Side-chain swaps in a minibinder designed against tetracenomycin F2 cyclase

The target was tetracenomycin F2 cyclase: MDRSLIVAKVVPTAEDRVAEIFAESDATELPGLVGVRHRSLYRLHDLYVHLLETEAPAQGAVEEARGHPEFVRVSERLRPYISPYLPTWRSPRDAMAHCFYRYDAPGRQSHRYDALGRQS

The starting minibinder was: NQLLASLSPEQQQMMMRYALNPEFIAAANAYMRKRRAEAGEEYSEEDVSEEEFLNGSVELFREMMRAQ

This is the structural model for those sequences.
Amino acid sequence: MDRSLIVAKVVPTAEDRVAEIFAESDATELPGLVGVRHRSLYRLHDLYVHLLETEAPAQGAVEEARGHPEFVRVSERLRPYISPYLPTWRSPRDAMAHCFYRYDAPGRQSHRYDALGRQS
Amino acid sequence: NQLLASLSPEQQQMMMRYALNPEFIAAANAYMRKRRAEAGEEYSEEDVSEEEFLNGSVELFREMMRAQ
Repeated sequence: MDRSLIVAKVVPTAEDRVAEIFAESDATELPGLVGVRHRSLYRLHDLYVHLLETEAPAQGAVEEARGHPEFVRVSERLRPYISPYLPTWRSPRDAMAHCFYRYDAPGRQSHRYDALGRQS
Repeated sequence: NQLLASLSPEQQQMMMRYALNPEFIAAANAYMRKRRAEAGEEYSEEDVSEEEFLNGSVELFREMMRAQ
């Protein structure tokens, strides 16, 4: 299970609109095609954090996802509301938070990806 | 980055907006896993360089534009 925190700016009054965009996309087969298992969205003022947990998709599923109408539509619908956090943003990786510490309580299922949240 | 430079400035801006799309990030990771498996390599996010992720993102973007 891969975990990603995507950090950006959001128009603060757009929470309901952004949630609606993802709720509509999540009602399609698209999240399953790209392996999404969890999504949650957080805002603090204009700071936006998207927690995404994914697993490896089935063989051929990513190819199907590339042609899915929501794949492009989500990006287009988010455009008025979501923008890069860093003024020096130069690559997709610049929106992804670096995990520099993790604790899992004893007795919690220890996935095959303990220290960095990746499957082993 | 030669792959990024092969896109027009408008295409570069559009691709970068997809980078804020969580589904694009998930698909890019899956794409790189597939590419590494085809080359006989094991994928690990710890080993993904900025250049490698960017190259995979550009390739995914191009495939998406063809599918549309």

Nothing was measured in the laboratory; all structures and effects on binding were predicted by a model.

Round 1. With the binder swap Glu23→Met, the complex was predicted to hold about as tightly as with the starting design, which remained the baseline. Glu23 had formed a salt bridge with target Arg39 but lay near the like-charged Asp26. Methionine shed both interactions and rested against target Val34 and Phe71, so the losses and gains may have cancelled.

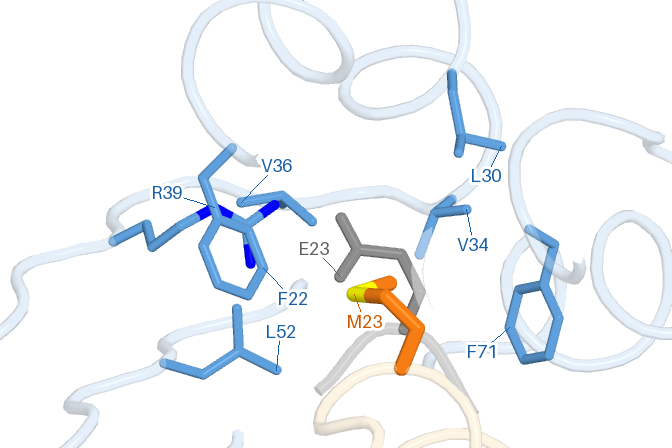
Glu23→Met, with the old side chain in gray, the new one in orange and target residues, including Val34, Arg39 and Phe71, in blue. Dashes in these pictures mark polar contacts in a single prediction; the text follows the consensus of the predictions, so the two can differ.

Round 2. For Arg17→Gln/Glu46→Asp, predicted binding moved in neither direction, and the baseline stood. In helix 2, glutamine kept the contact with target Arg79 while removing a pairing of positive charges, apparently to little benefit. Loop position 46 had no steady contact with the target as either acid.

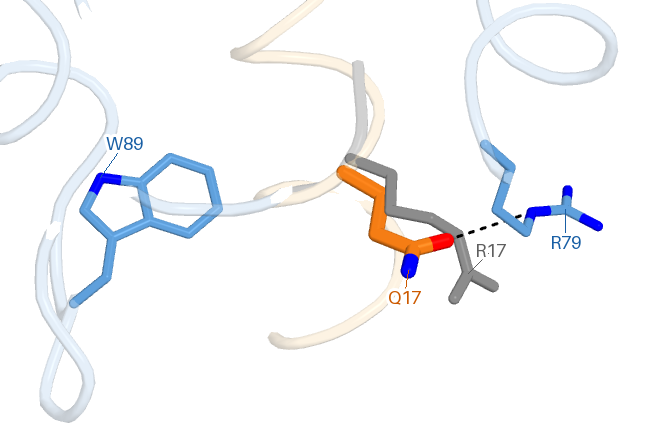
Arg17→Gln, shown with target Arg79 and Trp89.

Round 3. According to the model, Tyr18→Arg/Glu23→Asp probably left affinity unaltered, and neither swap was kept. Arg18 retained the tyrosine's contact with target Val72 but not with Ser75. The shorter Asp23 still reached target Arg39 and Phe71, which may explain the tolerance.

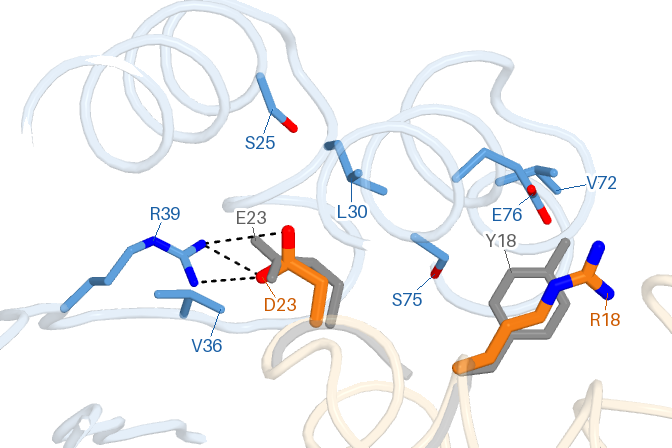
Tyr18→Arg/Glu23→Asp, with target residues including Leu30, Arg39, Val72 and Ser75.

Round 4. The Asn29→Lys variant was predicted to bind more tightly and became the baseline. Asn29, in helix 3, had made no lasting contact, whereas lysine formed a salt bridge with target Asp2 and a hydrogen bond to Ser4. Its length and positive charge plausibly let an idle position reach this polar strand. Elsewhere, binder Leu20 gained contacts with target Ala8 and Trp89, while binder Ile25 lost target Met96.

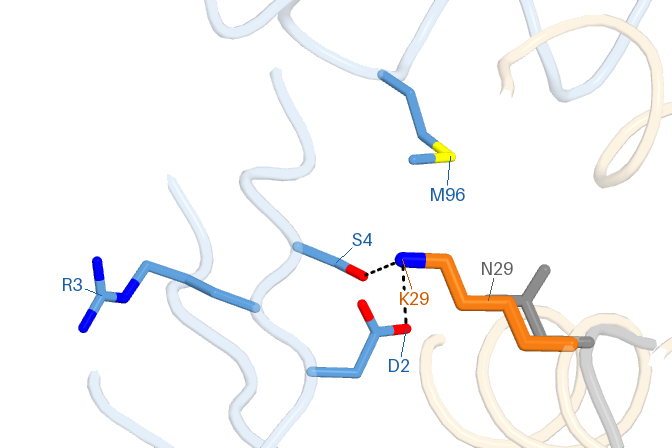
Asn29→Lys beside target Asp2, Arg3, Ser4 and Met96.

Round 5. The computed effect of Arg17→Glu on binding was essentially nil, so the swap was dropped. In this baseline Arg17 only grazed target Ser75, and glutamate made a salt bridge with target Arg79. A new ion pair need not help, perhaps because it scarcely repays the cost of taking both charges from water.

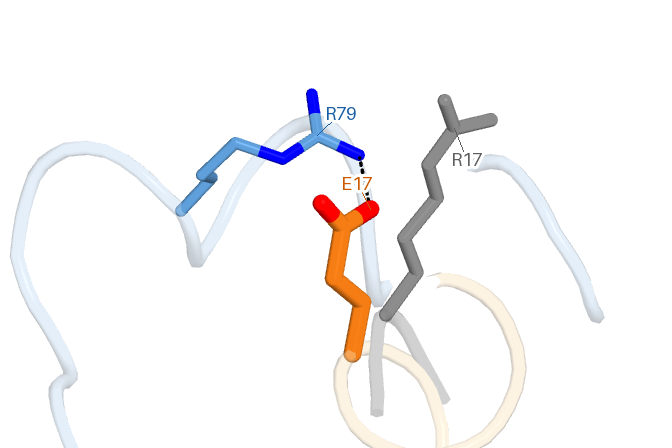
Arg17→Glu beside target Arg79.

Round 6. By the model's estimate, Leu4→Phe probably did not change affinity, and the baseline was retained. Leucine in helix 1 had merely brushed target Ser91, and phenylalanine did no more at Arg90. The larger ring seemed to find little surface to cover.

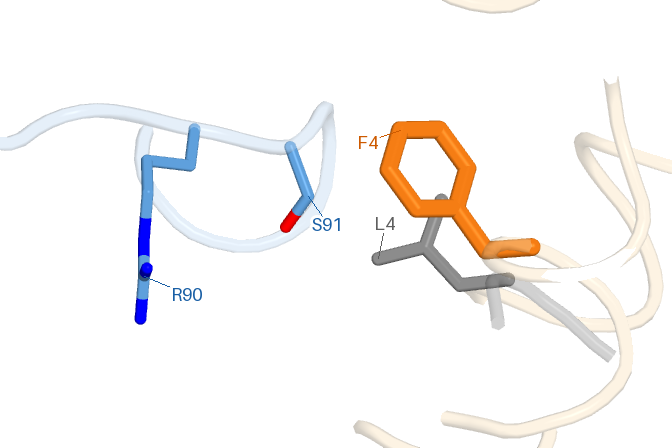
Leu4→Phe near target Arg90 and Ser91.

Round 7. The complex with Met16→Ile/Arg17→Asn/Pro22→Gln/Glu50→Tyr was predicted to be far weaker than the baseline, and the variant, which could not be placed reliably, was discarded. Met16 had lain along target residues Trp89 to Pro92, Pro22 against Phe22, His50 and Leu52, and Glu50 against Arg93. A polar glutamine in the largely hydrophobic site of Pro22 was one plausible cause, but the four effects could not be separated.

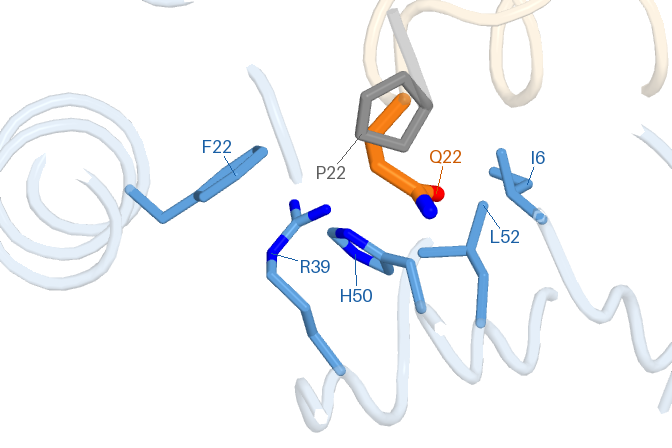
Pro22→Gln laid onto the earlier design's pose, with target Ile6, Phe22, Arg39, His50 and Leu52.

Round 8. For Glu45→Asp/Ser57→Val, the direction of predicted binding was upward, and both swaps entered the baseline. In helix 4, valine settled against target Pro92, which serine had hardly reached. Asp45 lost the glutamate's hydrogen bond to the backbone of target Asp2, while new hydrogen bonds joined binder Tyr18 to target Glu76 and the backbone of binder Val48 to target Arg93. A nonpolar side chain meeting the proline ring could explain the gain, although neither swap was tested alone.

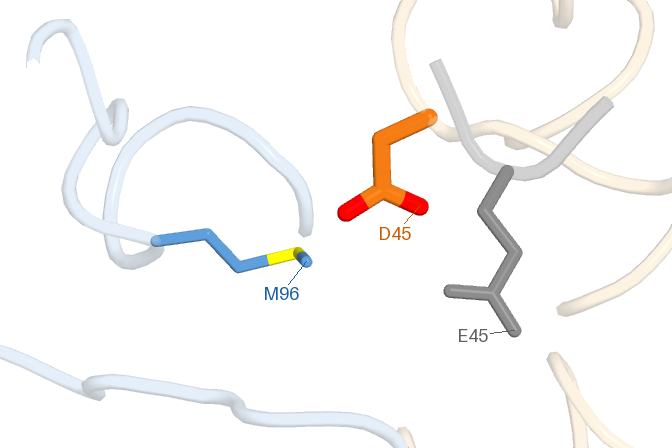
Glu45→Asp with target Met96, the old binder laid onto the new pose.

Round 9. The model indicated that Lys29→Arg/Lys34→Arg/Glu42→Asp/Val48→Phe probably lowered affinity sharply, and the set was rejected. The arginines preserved the salt bridges to target Asp2 and Glu63, Phe48 kept the backbone hydrogen bond to target Arg93, and position 42 stayed out of contact. Some neighbouring interactions shifted, including loss of the bond from binder Tyr18 to target Glu76, but the contacts did not explain so large a decline.

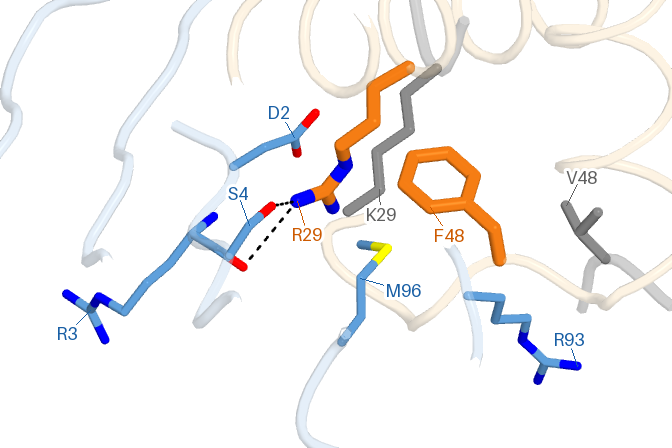
Lys29→Arg/Val48→Phe, with target residues including Asp2, Ser4 and Arg93.

Round 10. The Leu20→Lys/Phe24→Pro variant was expected to bind far less tightly than the baseline and was not kept; no dependable arrangement on the target emerged. Leu20 had rested on target Ser83, Pro84 and Trp89, and Phe24 on target Phe71. Lysine would bring a charge to a mostly nonpolar patch, while proline would remove an aromatic contact and might distort helix 3.

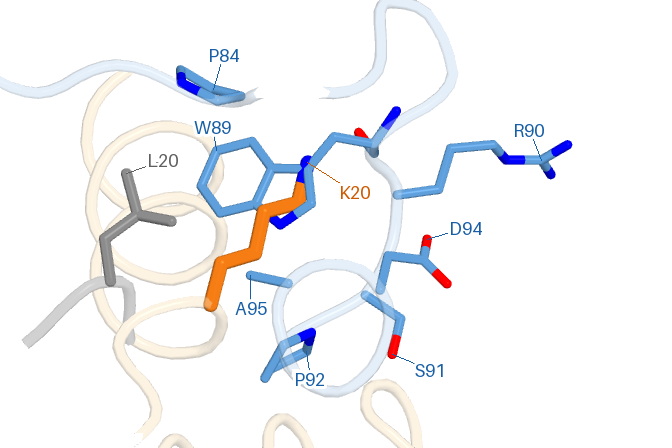
Leu20→Lys laid onto the earlier design's pose, near target Pro84, Trp89 and Pro92.

Round 11. With Lys29→Arg/Lys34→Trp/Asp45→Glu/Val57→Ser, predicted binding went steeply downward, leaving the binder's position uncertain and the baseline unchanged. The last two swaps undid round 8, removing the valine that had met target Pro92. Tryptophan, moreover, could not replace the salt bridge from Lys34 to target Glu63. Either loss could have contributed.

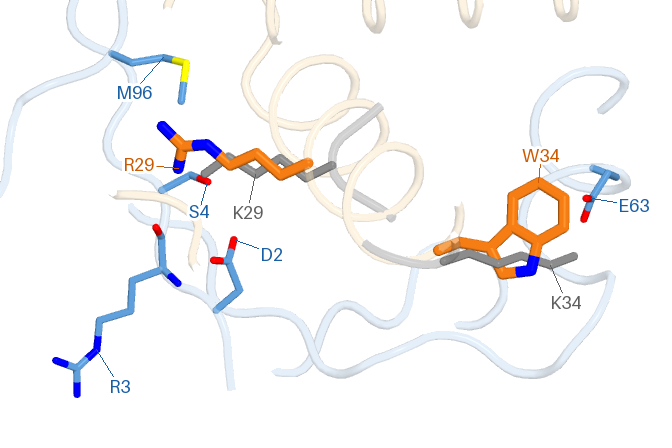
Lys29→Arg/Lys34→Trp laid onto the earlier design's pose, near target Asp2, Ser4 and Glu63.

Round 12. Per the model, Lys34→Met probably reduced affinity greatly; it yielded no trustworthy placement and was set aside. Methionine resembles lysine in length but lacks the charge that had paired with target Glu63. This single swap suggested that the charge mattered, although round 9 had shown that keeping the bridge did not protect a design changed in other ways.

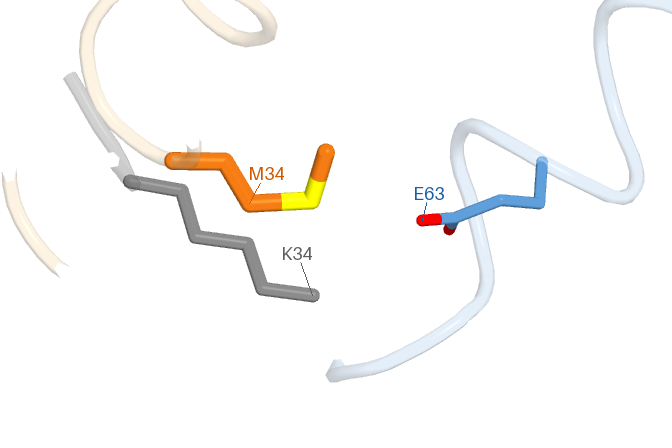
Lys34→Met laid onto the earlier design's pose, beside target Glu63.

Round 13. The complex with Arg33→Glu/Val48→Arg was computed to hold far less tightly, with no well-defined geometry, and the baseline stood. Arg33 had formed a salt bridge with target Asp2, and the backbone of Val48 had bonded to target Arg93. Each swap would bring like charges together, so repulsion at either site was a reasonable inference.

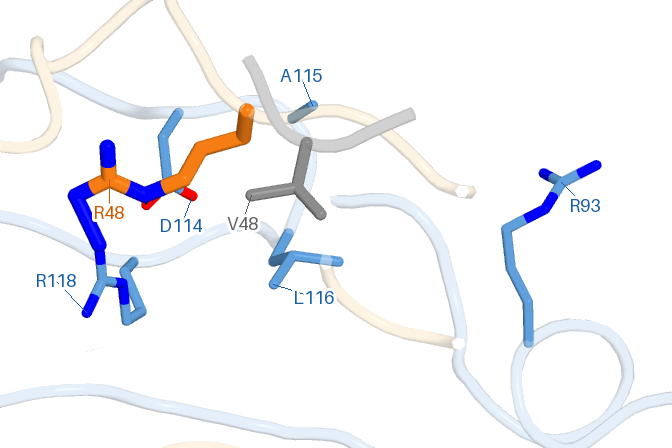
Val48→Arg, with target residues including Arg93, Asp114 and Arg118.

Round 14. For Arg17→Trp/Val48→Trp, modelled binding showed no clear shift, and the pair was not carried forward. Trp17 gave up the arginine's salt bridge with target Glu76 and spread over Arg79, Ile82, Ser83, Pro84 and Trp89. However, position 48 lost its backbone bond to target Arg93, and binder Val57 left target Pro92. The broader coverage may simply have offset these losses.

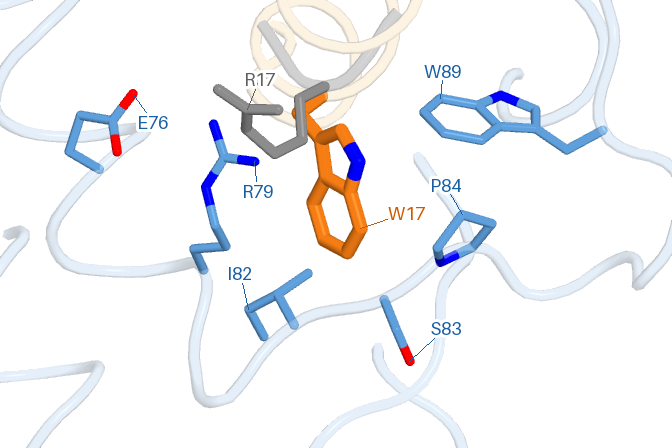
Arg17→Trp, with target residues including Glu76, Arg79, Pro84 and Trp89.

Round 15. In the model's assessment, Leu20→Asn/Phe24→Val/Phe53→Asp/Ala67→Ser probably weakened affinity severely; the variant could not be positioned with confidence and was dropped. Leu20 had touched target Pro84 and Trp89, Phe24 target Phe71, and Phe53 target Arg93 and Met96, whereas Ala67 was peripheral. Making three hydrophobic side chains smaller or polar likely removed buried surface, though no individual swap could be blamed.

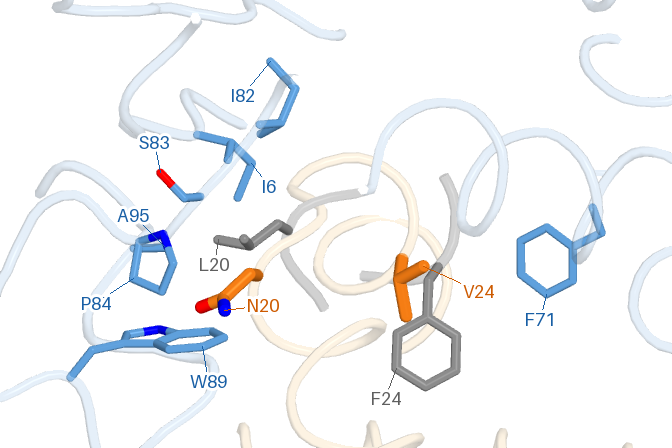
Leu20→Asn/Phe24→Val laid onto the earlier design's pose, near target Phe71, Pro84 and Trp89.

Round 16. The Leu4→Phe/Ala27→Gln/Asp45→Glu/Leu60→Tyr variant was predicted to bind far more tightly and became the baseline. Ala27 and Leu60 had only skimmed the target, whereas Gln27 lay against target Val34 and Phe71, and Tyr60 against target Arg66 and Phe71. The backbone of Glu45 bonded to target Arg93, and Phe4 made no steady contact. Fuller packing around Phe71 was a plausible source of the gain, though it was not isolated. The improvement came even as binder Lys29 lost its salt bridge with target Asp2.

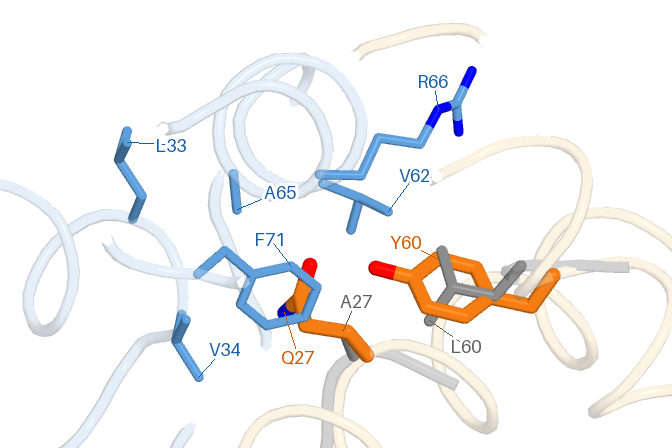
Ala27→Gln/Leu60→Tyr, with target residues including Val34, Arg66 and Phe71.

Round 17. For Arg17→Met/Glu23→Asp/Ser49→Asp/Tyr60→Met, the predicted direction of binding was strongly downward, without a reliable bound structure, and the baseline was kept. Methionine removed the Tyr60 ring from target Arg66 and Phe71, and aspartate shortened the side chain that bridged to target Arg39. Since Asp23 and several residues at position 17 had been tolerated earlier, and Ser49 hardly met target Arg93, losing the tyrosine was a likely but unproven cause.

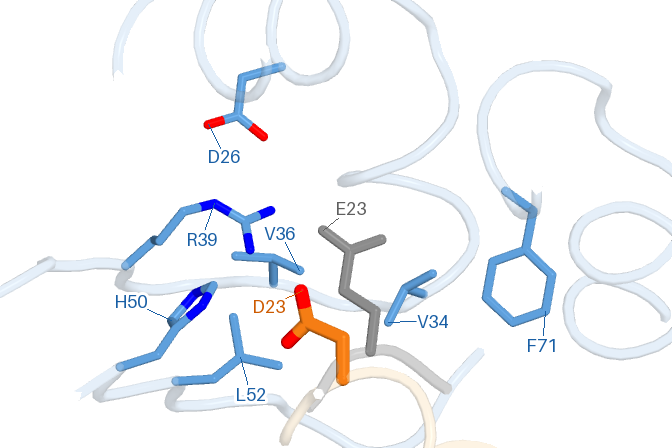
Glu23→Asp laid onto the earlier design's pose, near target Asp26, Val34, Val36 and Arg39.

The best design overall came from round 16. It differed from the start by Leu4→Phe/Ala27→Gln/Asn29→Lys/Ser57→Val/Leu60→Tyr and was predicted to bind far better, through a confidently modelled interface.

Its sequence was: NQLFASLSPEQQQMMMRYALNPEFIAQAKAYMRKRRAEAGEEYSEEDVSEEEFLNGVVEYFREMMRAQ

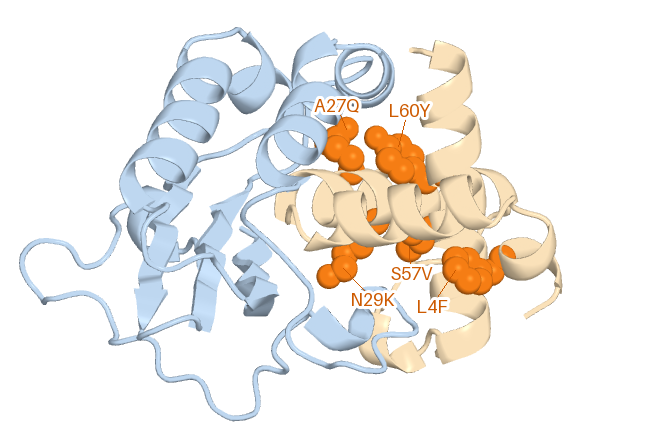
The whole final complex, with the target in pale blue, the binder in pale orange and side chains that differ from the start as orange spheres.

Taken together, the predictions favored a binder that covered the target's nonpolar patches. Around target Phe71, this meant aromatic or long side chains: binder Phe24, Gln27, Tyr60 and Met64. Along the target stretch from Trp89 to Met96, it meant hydrophobic ones: binder Met16, Leu20, Phe53 and Val57. Binder Pro22 supplied a compact nonpolar ring against target Ile6, His50 and Leu52. Support for these individual positions came from modelled contacts and combined swaps.

The predictions also favored complementary charges, with binder Lys34 opposite target Glu63 and binder Arg33 opposite target Asp2. Lysine at position 29 helped when introduced, although its contacts did not persist in the final model. Little was gained by adding bulk at position 4 or by matching charge at position 17. The changes to avoid, on this computed evidence, were removing the charge of Lys34 and, less certainly, setting like charges against target Asp2 or Arg93, making binder positions 20, 22 or 53 polar, and giving up the aromatic rings at positions 24 and 60.